Substitutions in a minibinder against a PRC-barrel domain-containing protein

The target was a PRC-barrel domain-containing protein.

Target sequence: MLMVKETKIRGKDLRGKTIISDETGRKFGVVGDVSFIAETGELMNLILVEPTKATSDIQLQADDMGRFLVPFSSVKSVGDFVIVSEKDIF

Starting binder: DKEELAYEMIEVLEEMAENGEEVSKNSILKRLRKKFEKEGYSEKEIEKRLKIVEELWIKFFDSIDIYLEFGKFDFYGDLLEIIEEIIQ

Predicted complex (target, then binder):
Amino acid sequence: MLMVKETKIRGKDLRGKTIISDETGRKFGVVGDVSFIAETGELMNLILVEPTKATSDIQLQADDMGRFLVPFSSVKSVGDFVIVSEKDIF
Amino acid sequence: DKEELAYEMIEVLEEMAENGEEVSKNSILKRLRKKFEKEGYSEKEIEKRLKIVEELWIKFFDSIDIYLEFGKFDFYGDLLEIIEEIIQ
Repeated sequence: MLMVKETKIRGKDLRGKTIISDETGRKFGVVGDVSFIAETGELMNLILVEPTKATSDIQLQADDMGRFLVPFSSVKSVGDFVIVSEKDIF
Repeated sequence: DKEELAYEMIEVLEEMAENGEEVSKNSILKRLRKKFEKEGYSEKEIEKRLKIVEELWIKFFDSIDIYLEFGKFDFYGDLLEIIEEIIQ
């Protein structure tokens, strides 16, 4: 797999990826689900499964089922990992 | 049965689009559970139907194009083709 991913991916290439902090390199969890605006297809949140202890150290919003939400606007890159900025979450 | 559920899933997705709703796997499953309850299916049949829908949704999601620069799915132009693929 190339070090640089294309800007277009399939949904299967996003689901199951590990979410890593751009600032600290710490792992928050795994992409389990994604939310989007049905009318436009605009991505809203990555929904975490397998949250780590690092996730409890930041104030992520949670859905009605208690799953942590990572806003897509915080995503810096998608490759072998999903890299997010902790500064952009808030 | 599988084909019928795929079209019911897409119909619900289209309804959610008309209402400006945010969608995820769980929200689509919750909407369809309520629909099946109103239609009088037993709890056992509802769970069977929702299991199939979950598998169809995963195939649907895995098959769509995501344009990362725009933060958008690109599925409206290919919806019929995607449905045919996931039913297979």

All structures and binding outcomes described here were predicted by computer rather than measured.

The first candidate, with binder Ser63 to Asp and Tyr67 to Val, was predicted to bind about as well as the starting design, which remained the incumbent. Valine lay against target Lys8 as tyrosine had, suggesting that the ring was dispensable, while Asp63 only grazed target Arg10.

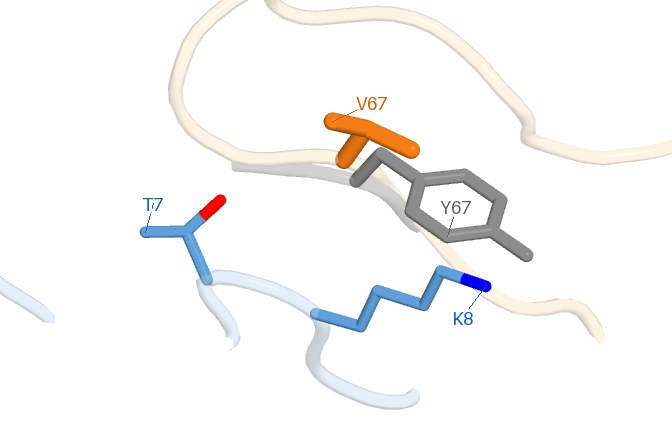
Tyr67 to Val beside target Thr7 and Lys8, with the old side chain gray, the new one orange and target residues blue. In every panel, a dashed line is a polar contact in that particular model; the discussion ignores those that don't recur across predictions.

Asn26 to Tyr with Phe61 to Met left predicted binding essentially unchanged. Tyr26 kept the contact with target Met65. Met61 traded target Gly11 and Val34 for Phe36, so one hydrophobic contact may have replaced another.

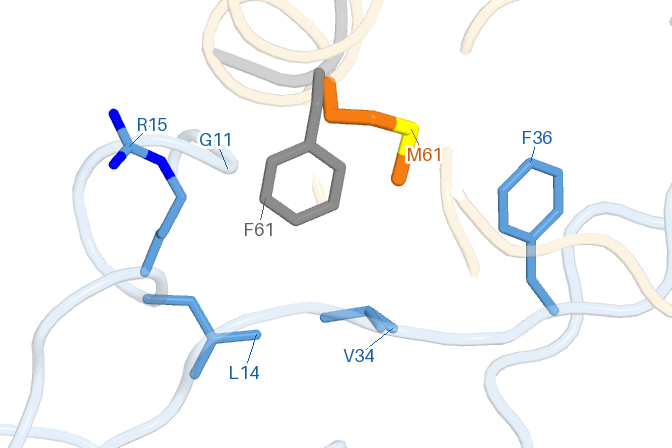
Phe61 to Met, with target Gly11, Val34 and Phe36.

Asp62 to Ser with Lys72 to Asn gave a poorer predicted binder. Ser62 still rested on target Lys12 but lost the salt bridge to target Arg15, a plausible cause, since position 72 made only glancing contacts before and after.

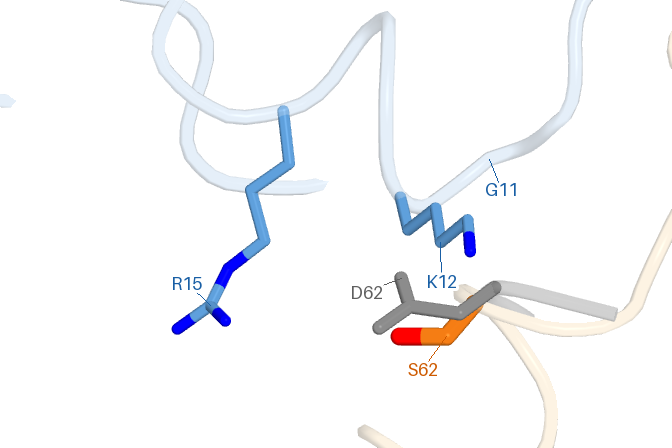
Asp62 to Ser, with target Lys12 and Arg15.

The candidate carrying Ser24 to Ile and Phe73 to Leu was predicted to bind far worse. Ser24 had touched target Ser35, while Phe73 had nestled against target Phe36, Gly41 and Leu43. Leucine may have filled that site less well than a flat ring, but the complex could not be modelled reliably enough to show new contacts.

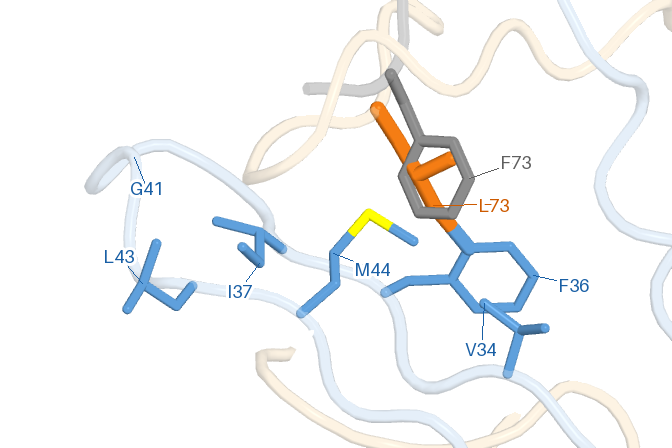
Phe73 to Leu, with target Phe36, Gly41 and Leu43.

Combining Ser24 to Arg, Lys25 to Arg and Asp62 to Asn made little difference to predicted binding. Arg24 stayed against target Ser35, and Arg25 formed a salt bridge with target Asp33 but approached the like-charged target Arg67. Asn62 hydrogen-bonded to target Arg15, suggesting that a neutral polar partner could stand in for aspartate.

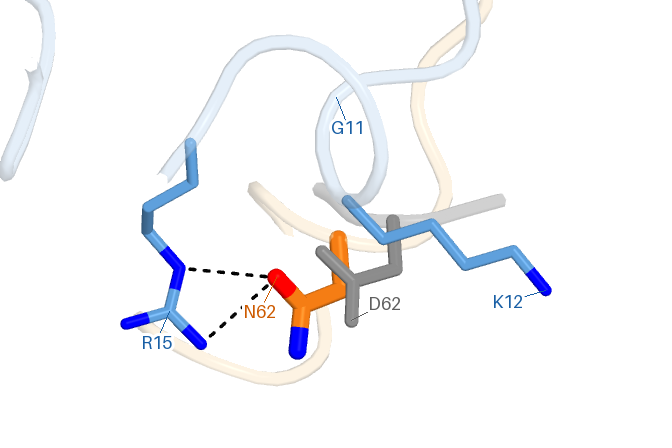
Asp62 to Asn, with target Lys12 and Arg15.

Met16 to Phe with Asn26 to Tyr produced a better predicted binder, which became the incumbent. Position 16 still only brushed target Ala38. In the second helix, Tyr26 reached beyond target Met65 to lie against Asp64 and Arg67, and hydrogen-bonded to target Asp64 and, through its backbone, Asp33. This broader contact may have helped, although the same tyrosine had brought neither it nor a gain alongside Met61.

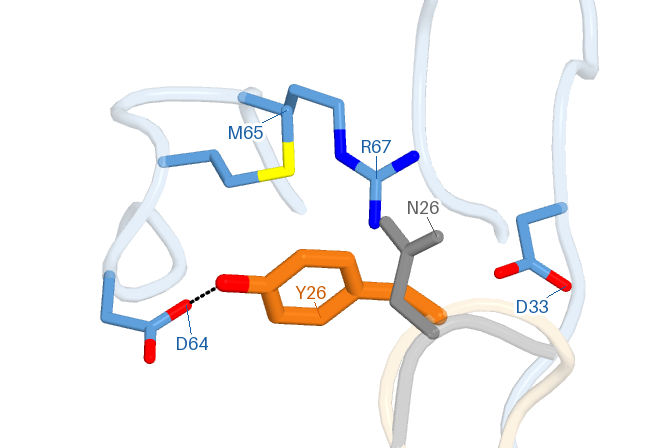
Asn26 to Tyr, with target Asp33, Asp64, Met65 and Arg67.

With Phe61 to Glu, Asp62 to Ile and Lys72 to Leu, the next candidate was predicted to bind far worse than the new incumbent. Glu61 paired with target Arg15 in place of Asp62, but gave up the packing against target Gly11 and Val34 and brought negative charge near target Asp33. Leu72 lost contact with target Glu42, and the binder shifted on the target. Lost packing and charge repulsion may both have contributed.

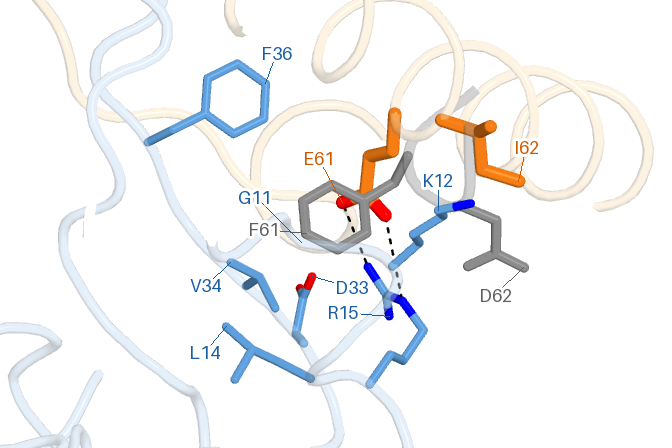
Phe61 to Glu and Asp62 to Ile, with target Lys12, Arg15, Asp33 and Val34.

Tyr26 to Met, Ile66 to Leu and Leu68 to Ser together made a poorer predicted binder. Leu68 had covered target Thr7, Ile9 and Val78, a largely hydrophobic patch where the small, polar serine found no lasting contact. Met26 also gave up target Asp64 and Arg67. Leu66 added contacts with target Arg10, Gly11 and Leu14, apparently without compensating.

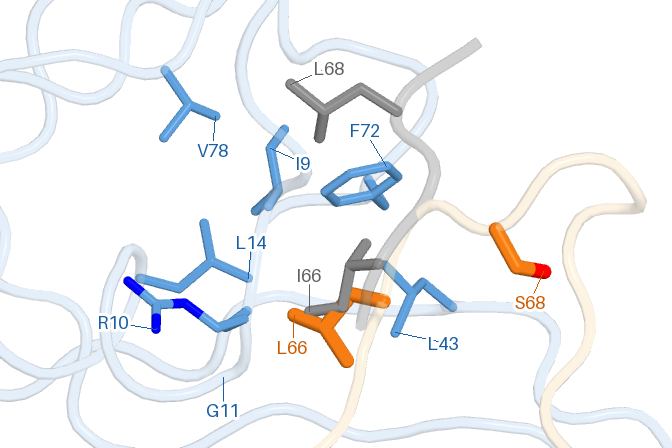
Ile66 to Leu and Leu68 to Ser, with target Ile9, Leu14, Leu43 and Val78.

A candidate with Ala17 to Gly and Ile64 to Phe was predicted to bind much like the incumbent and was not kept. Gly17 largely lost touch with target Ala38 and Glu39, whereas Phe64 reached target Phe36 and retained the backbone hydrogen bond to target Gly11. The effects may have cancelled, or both been small.

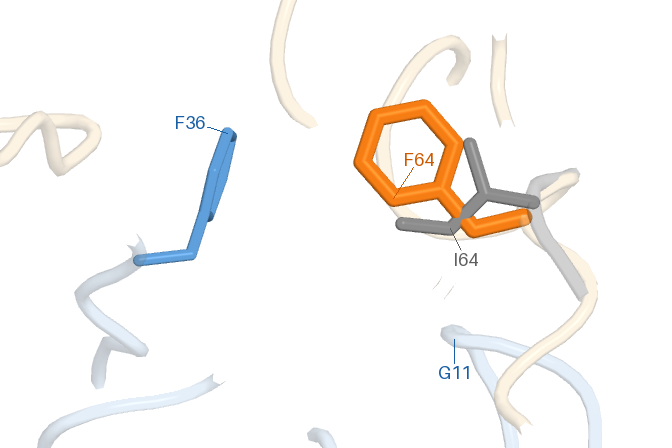
Ile64 to Phe, with target Gly11 and Phe36.

Phe61 to Tyr with Phe73 to Glu was predicted to bind worse. Tyr61 preserved the ring's contacts and added target Phe36. Glu73, in the second strand, lost both its packing and its backbone hydrogen bond to target Gly41, probably because a carboxylate suited this nonpolar site poorly.

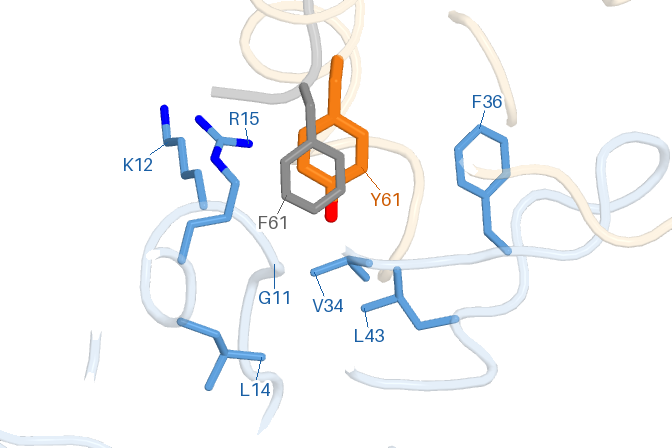
Phe61 to Tyr, with target Gly11, Val34 and Phe36.

Ile64 to Ala, Tyr67 to Ser and Glu69 to Lys yielded a better predicted binder, and all were carried forward. Local contacts did not explain the gain: Ala64 kept the backbone bond to target Gly11, Ser67 no longer lay on target Lys8, and position 69 still only skimmed target Thr7. Elsewhere, binder Phe60 met target Phe36, binder Phe61 gained a backbone bond to target Gly11, and binder Asp74 replaced Asp65 as the salt-bridge partner of target Lys8.

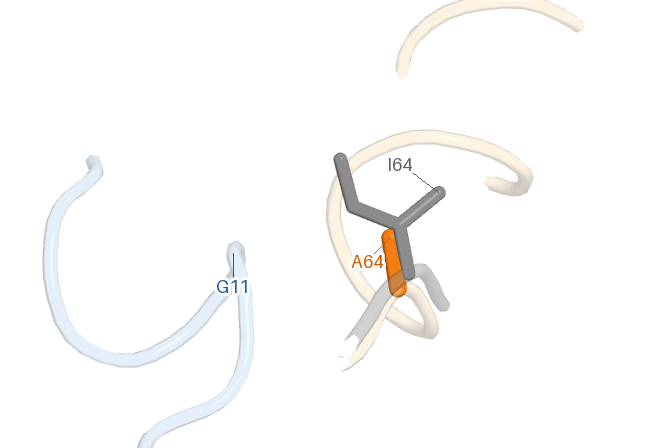
Ile64 to Ala, with target Gly11.

The candidate combining Lys30 to Asn, Trp57 to Asp and Phe73 to Ile was a much poorer predicted binder. Asn30 lost a salt bridge to target Asp64, and Asp57 exchanged aromatic packing against target Phe36 for an unfavorable approach to target Asp33. Ile73 kept the same partners as phenylalanine, which pointed toward the other substitutions without clearing this one.

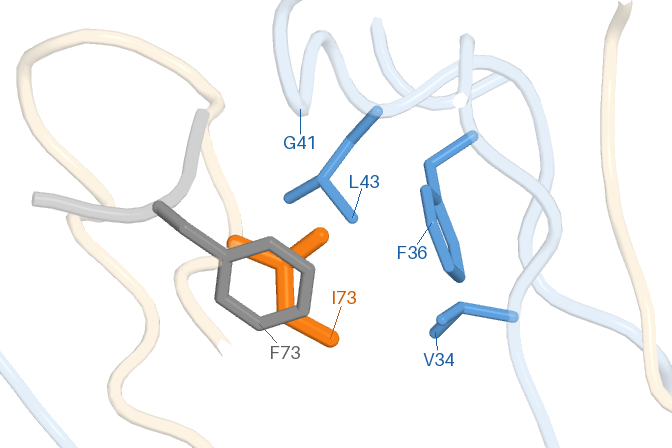
Phe73 to Ile, with target Phe36, Gly41 and Leu43.

After Ala64 to Ser, Leu68 to Phe and Leu79 to Pro, the binder was predicted to bind worse. Ser64 kept its backbone bond, but Phe68 held only target Thr7, losing Ile9, Phe72 and Val78, as though the ring fitted less well than a branched chain. Pro79 had no stable target contact but might have disturbed the fourth helix.

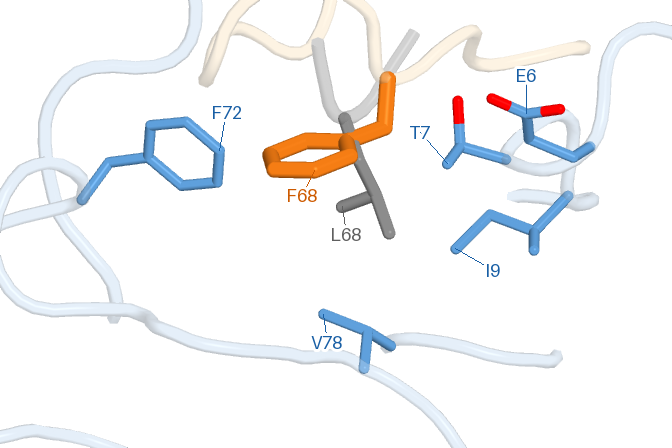
Leu68 to Phe, with target Thr7, Ile9, Phe72 and Val78.

Phe16 to Asn, Asp62 to Thr and Ser67 to Gln resulted in a far poorer predicted binder. Positions 16 and 67 remained marginal to the interface. Thr62 still touched target Lys12 but lost the backbone bond to it and the salt bridge to target Arg15. Those losses probably mattered, although removing Phe16 could also have affected the binder's own packing.

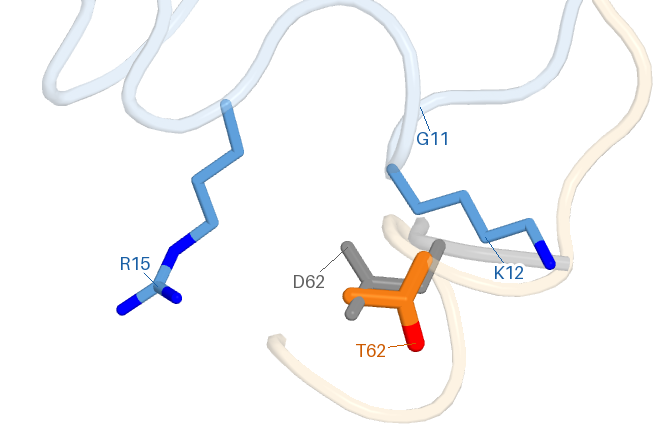
Asp62 to Thr, with target Lys12 and Arg15.

The pairing of Ser67 to Val and Phe73 to Tyr was predicted to bind far worse. Val67 lay against target Lys8, as it had without evident cost in the first candidate. Tyr73 left target Phe36 and Gly41 for target Phe72, Val75 and Val78, and binder Leu68 lost target Ile9. The added hydroxyl may not have fitted the original site.

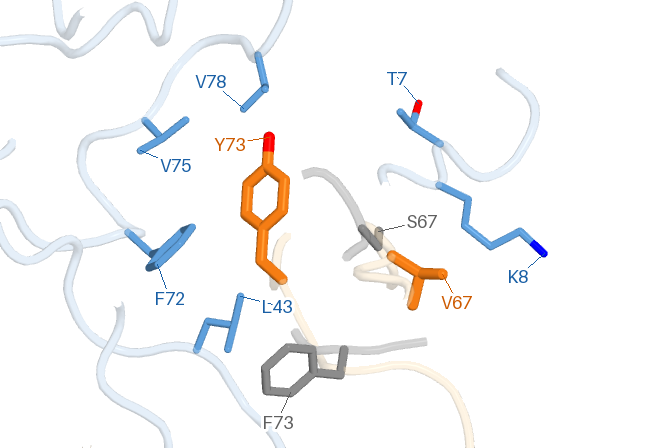
Phe73 to Tyr and Ser67 to Val, with the old binder overlaid on the new pose, beside target Lys8, Leu43, Phe72, Val75 and Val78.

Val23 to Ala with Leu80 to Arg gave a comparable predicted binder, and the incumbent stood. Ala23 lost target Ala38 but kept its packing and backbone bond with target Phe36, perhaps the more important partner. Position 80 made no persistent target contact in either form.

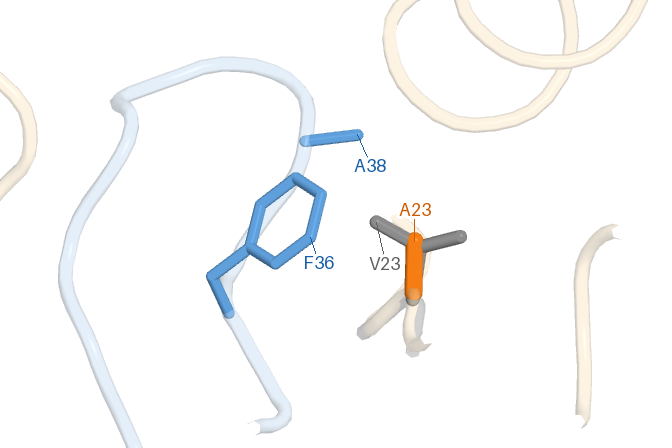
Val23 to Ala, with target Phe36 and Ala38.

The best design overall carried Met16 to Phe, Asn26 to Tyr, Ile64 to Ala, Tyr67 to Ser and Glu69 to Lys. It was a better predicted binder than the starting design, with a confidently modelled interface.

Final binder: DKEELAYEMIEVLEEFAENGEEVSKYSILKRLRKKFEKEGYSEKEIEKRLKIVEELWIKFFDSADISLKFGKFDFYGDLLEIIEEIIQ

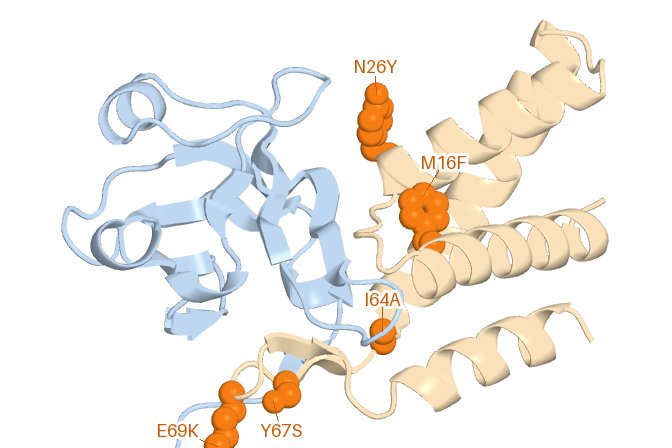
The final complex, with the target pale blue, the binder pale orange and side chains that differ from the start as orange spheres.

The predictions favored a binder that paired its backbone with target Thr7, Ile9, Gly11, Phe36, Gly41 and Leu43 and covered the nearby hydrophobic surface. The clearest preferences were phenylalanine at binder position 73, against target Phe36 and Leu43; leucine at 68, against target Ile9 and Val78; and aspartate or asparagine at 62, bonding to target Arg15. They also appeared to favor a large uncharged side chain at binder position 61, tryptophan at 57 and, more tentatively, tyrosine at 26 and lysine at 30. Binder positions 64 and 67 accepted varied sizes.

Because substitutions always came in groups, these preferences remained inferences. The predictions argued against acidic residues at binder positions 57 and 61 near target Asp33, against serine or phenylalanine at 68, against losing the polar bond at 62, and against even conservative replacements of binder Phe73.